Target, the ribosomal protein S18 acetylase RimI-like enzyme from Brevibacteriaceae: MADGDISIVPLDEVDGQDLRDFLISAQSEFWDGKDLSEQHQPVWFRQFAHDGLIARRGSETVGYLLGSVPANGHAYIHLVATKSSARGSGIGRSLYGEFASKAEAEGATSIQATTVPDNASSIAFHSAMGYRAELVSDYAGPGQDRVLFELSLDSTD

Starting minibinder: SLRELRISLRKFFENLKSSEIGEKFLKEFEEEVEDLKGIDDELAEELKEAVKNKDIEAFVEAFIKLIELYLDEVLDFFFNSDEGIAVDPEFN

Folding the sequences together gives this model.
Amino acid sequence: MADGDISIVPLDEVDGQDLRDFLISAQSEFWDGKDLSEQHQPVWFRQFAHDGLIARRGSETVGYLLGSVPANGHAYIHLVATKSSARGSGIGRSLYGEFASKAEAEGATSIQATTVPDNASSIAFHSAMGYRAELVSDYAGPGQDRVLFELSLDSTD
Amino acid sequence: SLRELRISLRKFFENLKSSEIGEKFLKEFEEEVEDLKGIDDELAEELKEAVKNKDIEAFVEAFIKLIELYLDEVLDFFFNSDEGIAVDPEFN
Repeated sequence: MADGDISIVPLDEVDGQDLRDFLISAQSEFWDGKDLSEQHQPVWFRQFAHDGLIARRGSETVGYLLGSVPANGHAYIHLVATKSSARGSGIGRSLYGEFASKAEAEGATSIQATTVPDNASSIAFHSAMGYRAELVSDYAGPGQDRVLFELSLDSTD
Repeated sequence: SLRELRISLRKFFENLKSSEIGEKFLKEFEEEVEDLKGIDDELAEELKEAVKNKDIEAFVEAFIKLIELYLDEVLDFFFNSDEGIAVDPEFN
């Protein structure tokens, strides 16, 4: 449930170039001033248009999720961010909840995401969302270990 | 389930502790725990002490308590993807 007037809308309802330009210009509010322009290339917004999500408070973009849901198998969360000035509003939970509902409805059996092993914030967040975490040696090549997060959507429960 | 989460976290942290990456994780986590001060100083001290003593059981129990009592704070303060996003080979 959205906190206050938070709404979650599909990424393809927003012009991808307009969104990219906004997010790059507002990087200090989303990524603590890091330059992530290479991670926000326009082709990725087209690639994630069907399954990606935007969080809004009124007309303000306060969060987003880039991810994909294949016809079967594992859904993936590629990139997710919330606006630092909007923290405390449950945006991350709302984005992940909406993505999980979409993945389940489209037949995905799990949701996966990865991070580097020293990203304690990501590990705490995904654990709180109920994902299990596994340290996988050489996941991205020799010496490139990753933490693989997975939430099962198969409800034998 | 909480039981499944506890088992998963214990296994994860046992594996992390035995790897060369574990010291870097603990250093980063101690910095995040400082943000908990002012919200729950007692829990912050429990987490710091478990990290200092390398006590996996105490750490897992305190970490689960953090999630159970302060879910919104964890989701809002510990949230933002890092630059370390990996490309999954099954990702189109």

All structures and outcomes below are a structural model's predictions and have not been verified by experiment.

## Mutant 1: Phe29→Glu

With Phe29→Glu in the binder's second helix, predicted binding was far weaker than for the starting design. Phe29 had rested against the target's Ala120, whereas the mutant could not be placed reliably on the target. A carboxylate is costly to bury beside a methyl group, and it may also have disturbed the binder's own packing.

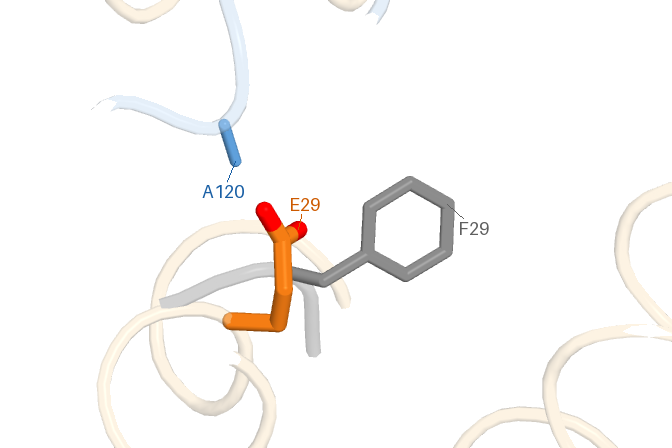
Phe29→Glu near the target's Ala120, with the old side chain in gray, the new one in orange and the target in blue. Here and below, any dashes link polar atoms that lie close in one sampled model; the text goes by what most predictions agree on, which may be fewer bonds.

## Mutant 2: Glu90→Gln

Glu90→Gln, in the binder's C-terminal loop, was predicted to be neutral. Neither side chain touched the target consistently, so removing the charge probably had little to act on. The starting design was retained.

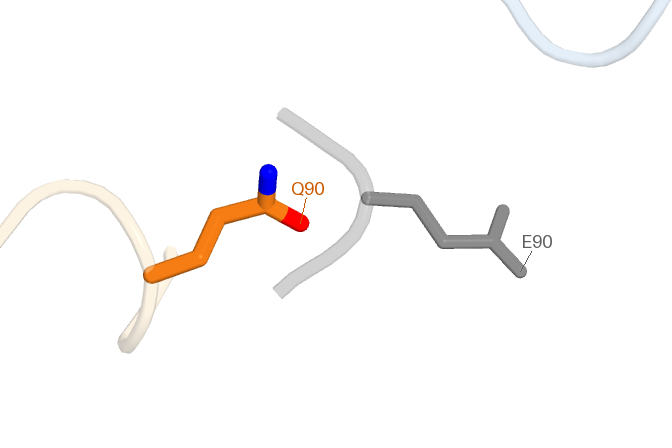
Glu90→Gln, with no target residue near enough to show.

## Mutant 3: Phe91→Gln

The neighboring loop mutation, Phe91→Gln, left predicted binding essentially unchanged. Phe91 had leaned on the target's Tyr76, while glutamine found no lasting partner. The binder's Lys24 also stopped packing against the target's Asp118. Both contacts appeared dispensable, and the starting design remained the running best.

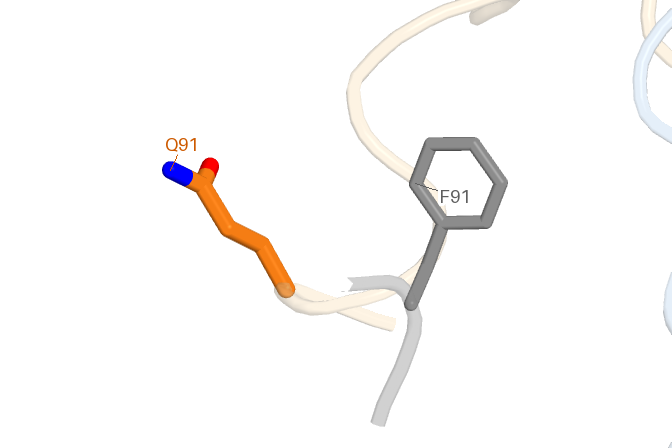
Phe91→Gln, with no target residue within drawing range.

## Mutant 4: Ser8→Asn

The mutant carrying Ser8→Asn in the first helix was predicted to bind more tightly. Serine had only grazed Arg132 and Ala133 on a target strand. Asparagine packed against Arg132 and hydrogen-bonded to the Ala133 backbone, suggesting that the longer amide could reach a strand edge that serine could not. The binder also shifted, and its Val87 replaced Phe91 against the target's Tyr76. Asn8 was carried forward.

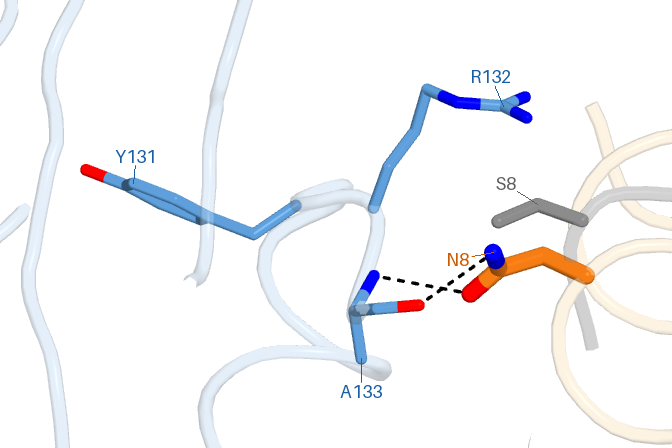
Ser8→Asn beside the target's Tyr131, Arg132 and Ala133.

## Mutant 5: Ile21→Tyr and Asp88→Asn

Together, Ile21→Tyr in the second helix and Asp88→Asn in the C-terminal loop were computed to be favorable. Tyr21 preserved isoleucine's packing against the target's Pro117 and Asp145 and added a hydrogen bond to Asp145, as suits a ring bearing a hydroxyl. Asp88 had lacked a stable partner in the running best, and Asn88 merely brushed the target's Tyr139.

As the binder repositioned, its Leu75 gained contact with the target's Ala128, its Val87 left the target's Tyr76, and its Glu20 approached the like-charged Asp145. The new hydrogen bond was a plausible source of the gain, but neither mutation was tested alone. Both joined the running best.

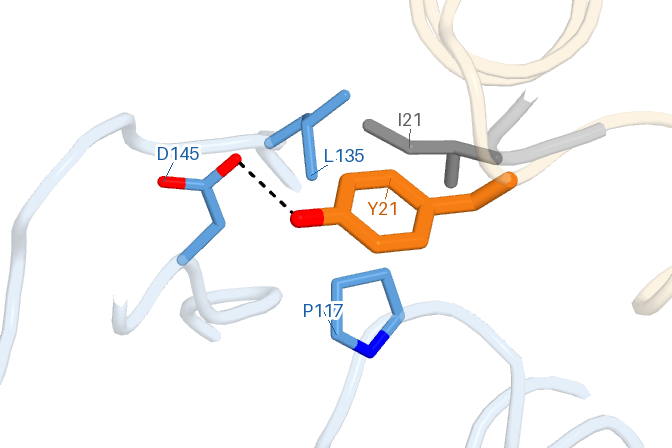
Ile21→Tyr with the target's Pro117, Leu135 and Asp145.

## Mutant 6: Phe12→Tyr

Predicted binding was weaker with Phe12→Tyr in the first helix, and the mutation was dropped. Both rings lay against the target's Ile123, Ala133, Glu134, Leu135 and Val147, so these contacts did not explain the difference. The hydroxyl may have been poorly accommodated in this largely nonpolar patch. Elsewhere, the binder's Phe63 lost contact with the target's Ser127, and its Glu20 moved away from the target's Asp145.

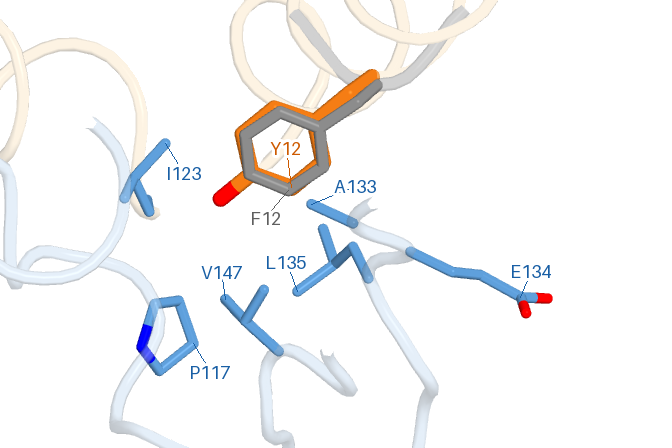
Phe12→Tyr among the target's Ile123, Ala133, Glu134, Leu135 and Val147.

## Mutant 7: Phe12→Arg and Asn80→Asp

Combining Phe12→Arg with Asn80→Asp, in the fifth helix, was predicted to be severely damaging, and the pair was discarded. Phe12 had occupied the nonpolar patch, while Asn80 had hydrogen-bonded to the target's Thr82 and packed against its Arg87. No dependable binding arrangement emerged for the mutant. A charge among hydrophobic side chains was a likely cause, though this mutant alone could not separate the two mutations.

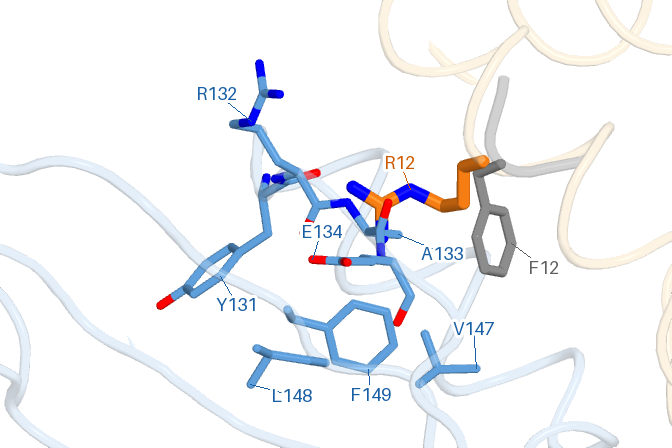
Phe12→Arg, overlaid on the earlier pose, near the target's Arg132, Ala133, Glu134 and Val147.

## Mutant 8: Phe12→Gly and Phe25→Tyr

The mutant with Phe12→Gly and, in the second helix, Phe25→Tyr was predicted to bind far more weakly and was set aside. Phe12 and Phe25 had both touched the target's Ile123, with Phe25 also covering Ala120. Without them, the binder's placement became uncertain. Glycine removes the side chain and tends to destabilize helices, while tyrosine brings a hydroxyl to a nonpolar surface. Either could have contributed.

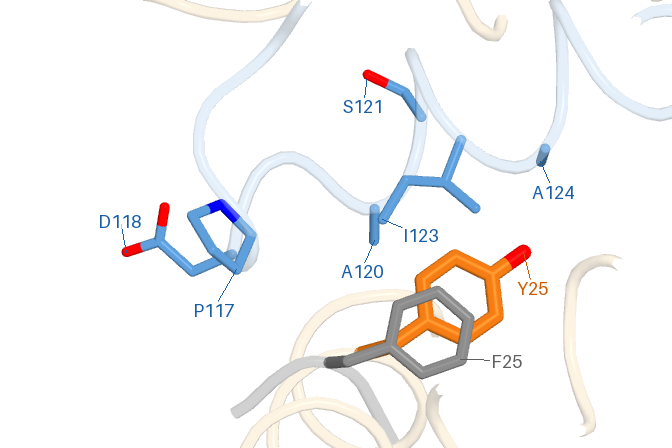
Phe25→Tyr near the target's Pro117, Ala120, Ile123 and Ala124.

## Mutant 9: Ala86→Ser

Ala86→Ser, in the C-terminal loop, was predicted to be tolerated. Alanine had scarcely reached the target's Thr114, whereas Ser86 made a backbone hydrogen bond with the target's His78. The binder's Phe78 meanwhile lost its packing against the target's Ser121, possibly offsetting the new bond. The running best was unchanged.

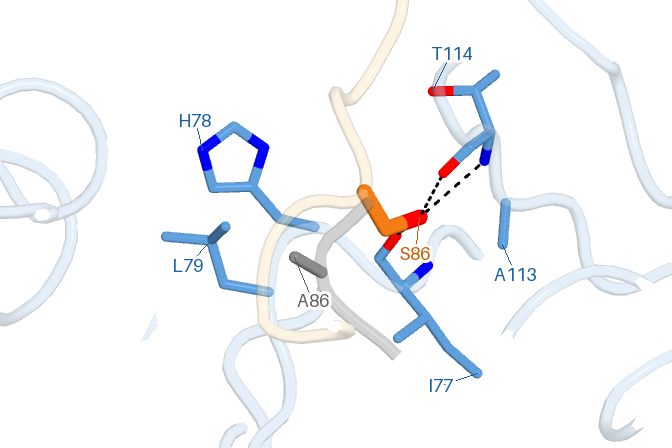
Ala86→Ser near the target's His78, Leu79 and Thr114.

## Mutant 10: Val87→Thr

Predicted binding stayed about the same with Val87→Thr in that loop, so valine was kept. Its contact with the target's Thr114 had been marginal, and the similarly shaped threonine made no persistent one. The binder's Phe29 also lost contact with the target's Ala120, hinting that the effect of Phe29→Glu had involved more than losing this contact.

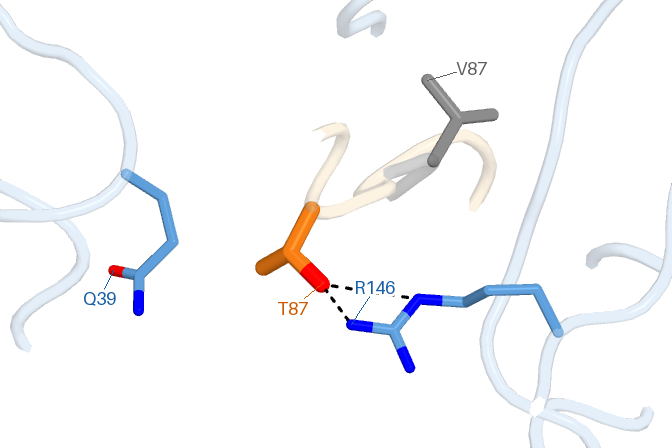
Val87→Thr with the target's Gln39 and Arg146.

## Mutant 11: Phe79→Ile

In the fifth helix, Phe79→Ile was computed to be neutral and was not adopted. Phenylalanine had packed against the target's Val80, Thr82, Gly92, Tyr96 and Phe125. In a shifted pose, isoleucine met Leu36, Val80 and Ala81 instead. The binder's Asp76 gained a hydrogen bond to the target's Gly92 backbone, while its Leu75 and Asn80 stopped packing against Ala128 and Arg87, respectively. The new contacts apparently compensated for the old.

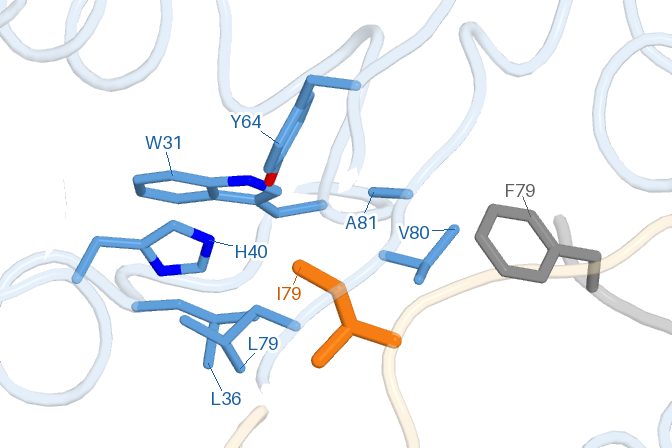
Phe79→Ile near the target's Leu36, Val80 and Ala81.

## Mutant 12: Phe63→Thr

Phe63→Thr, in the fourth helix, was predicted to be strongly deleterious and was rejected. The ring had covered Ala124 and Ser127 on a target helix, but threonine made no sustained contact, despite a new backbone hydrogen bond between the binder's Phe78 and the target's Ser121. Such small target residues probably require a bulky partner to fill the space above them.

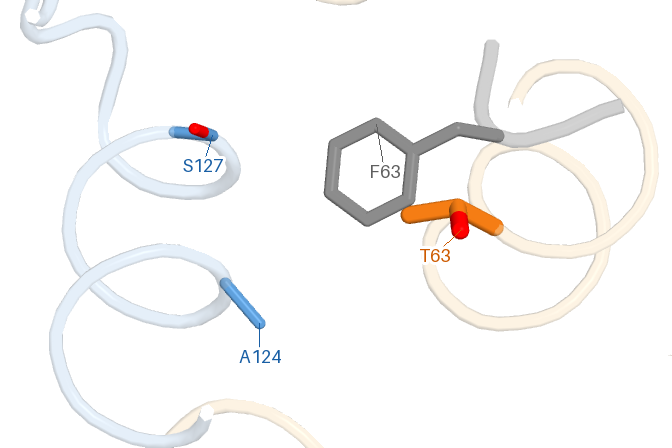
Phe63→Thr opposite the target's Ala124 and Ser127.

## Mutant 13: Asp76→Tyr

Asp76→Tyr, in the fifth helix, was computed to be unfavorable, so aspartate stayed. It had packed against Gly88 and hydrogen-bonded to the Gly90 backbone in a target loop. Tyrosine touched the target's Arg87 and Gly88 but lost that bond. The binder shifted, separating its Leu75 from the target's Arg93 and Ala128, although its Asn88 gained a hydrogen bond to the target's Tyr76. A compact carboxylate seemed to suit this glycine-rich loop better than a large ring.

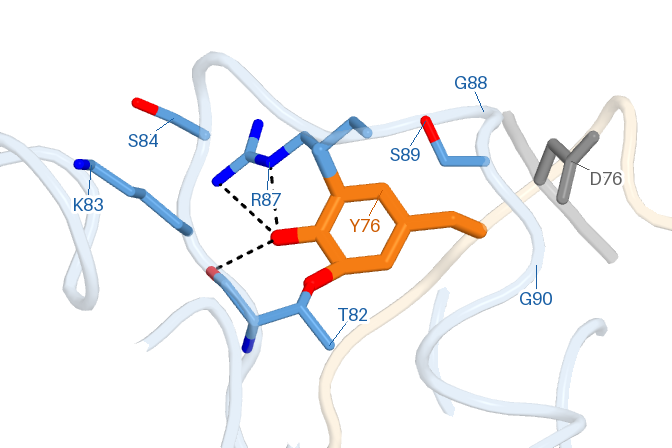
Asp76→Tyr beside the target's Arg87, Gly88, Ser89 and Gly90.

## Mutant 14: Asn80→Asp

On its own, Asn80→Asp was predicted to be beneficial. Aspartate gave up the hydrogen bond to the target's Thr82 but stayed against Arg87, whose positive charge may have favored it, although no salt bridge was seen. The binder's Leu9 and Phe78 gained packing against the target's Ser127 and Phe125, respectively, and its Asn88 hydrogen-bonded to the target's Tyr76. Asp80 entered the running best, and the result pointed to Arg12 as the damaging mutation in mutant 7.

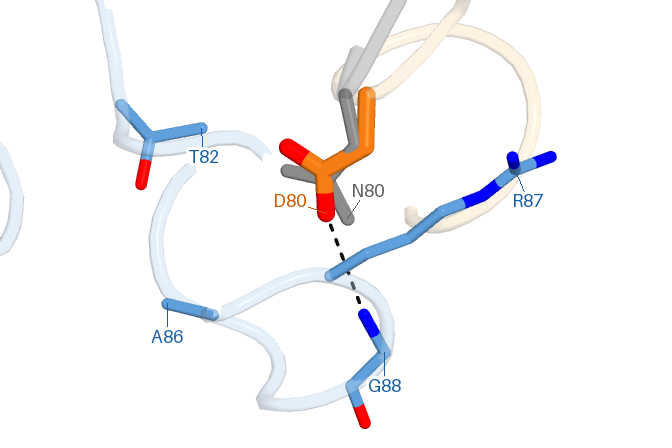
Asn80→Asp near the target's Thr82, Ala86 and Arg87.

## Mutant 15: Phe79→Val

With Phe79→Val, the binder was predicted to bind more weakly, and Phe79 was retained. Valine kept contact with the target's Thr82 and Phe125 but lost Val80 and Gly92. The pose changed, bringing the binder's Val87 against the target's Ala140 while its Leu9, Phe13 and Phe78 lost packing against Ser127, Ile123 and Ser121, respectively. Since isoleucine had been tolerated in an earlier background, sufficient hydrophobic bulk probably mattered more than aromaticity.

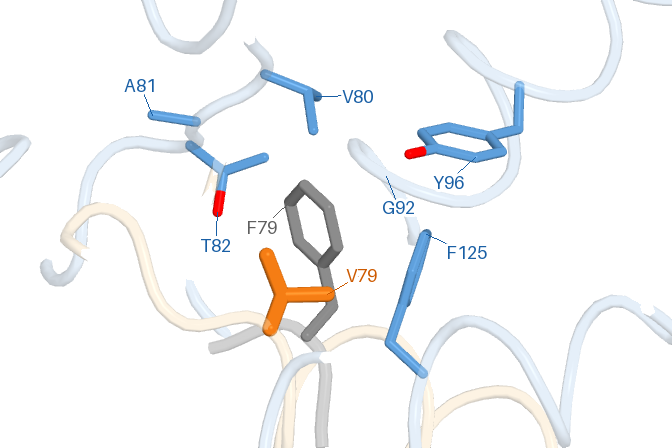
Phe79→Val among the target's Val80, Thr82, Gly92 and Phe125.

## What the predictions favored

Mutant 14 was the best design overall, with a confidently modelled interface and predicted binding far stronger than at the start. It carried Ser8→Asn, Ile21→Tyr, Asn80→Asp and Asp88→Asn.

Final sequence: SLRELRINLRKFFENLKSSEYGEKFLKEFEEEVEDLKGIDDELAEELKEAVKNKDIEAFVEAFIKLIELYLDEVLDFFFDSDEGIAVNPEFN

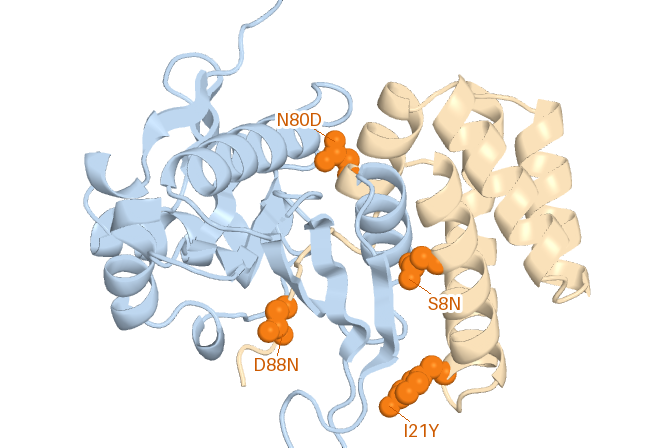
The final complex, with the target in pale blue, the binder in pale orange and side chains that differ from the start as orange spheres.

The predictions favored large nonpolar side chains along the target helix spanning Ala120 to Met129. The binder's Phe29 and Phe63 covered its small residues, and Phe12 occupied the patch between Ile123 and the neighboring strands. Phe25, Leu75 and Phe78 extended this surface, though none was mutated alone. Position 79 accepted phenylalanine or isoleucine.

Around that core, the predictions favored polar groups matched to nearby target features: Asn8 at the Ala133 backbone, Asp76 at the glycine-rich loop and Asp80 beside Arg87. Tyr21, bonded to the target's Asp145, was supported only in combination with Asn88. The mutations tried at binder loop positions 86, 87, 90 and 91 made little difference.

The changes predicted to be worth avoiding were a charge at binder position 12 or 29, a hydroxyl on the ring at 12, a small side chain at 63 or 79, and a bulky ring at 76.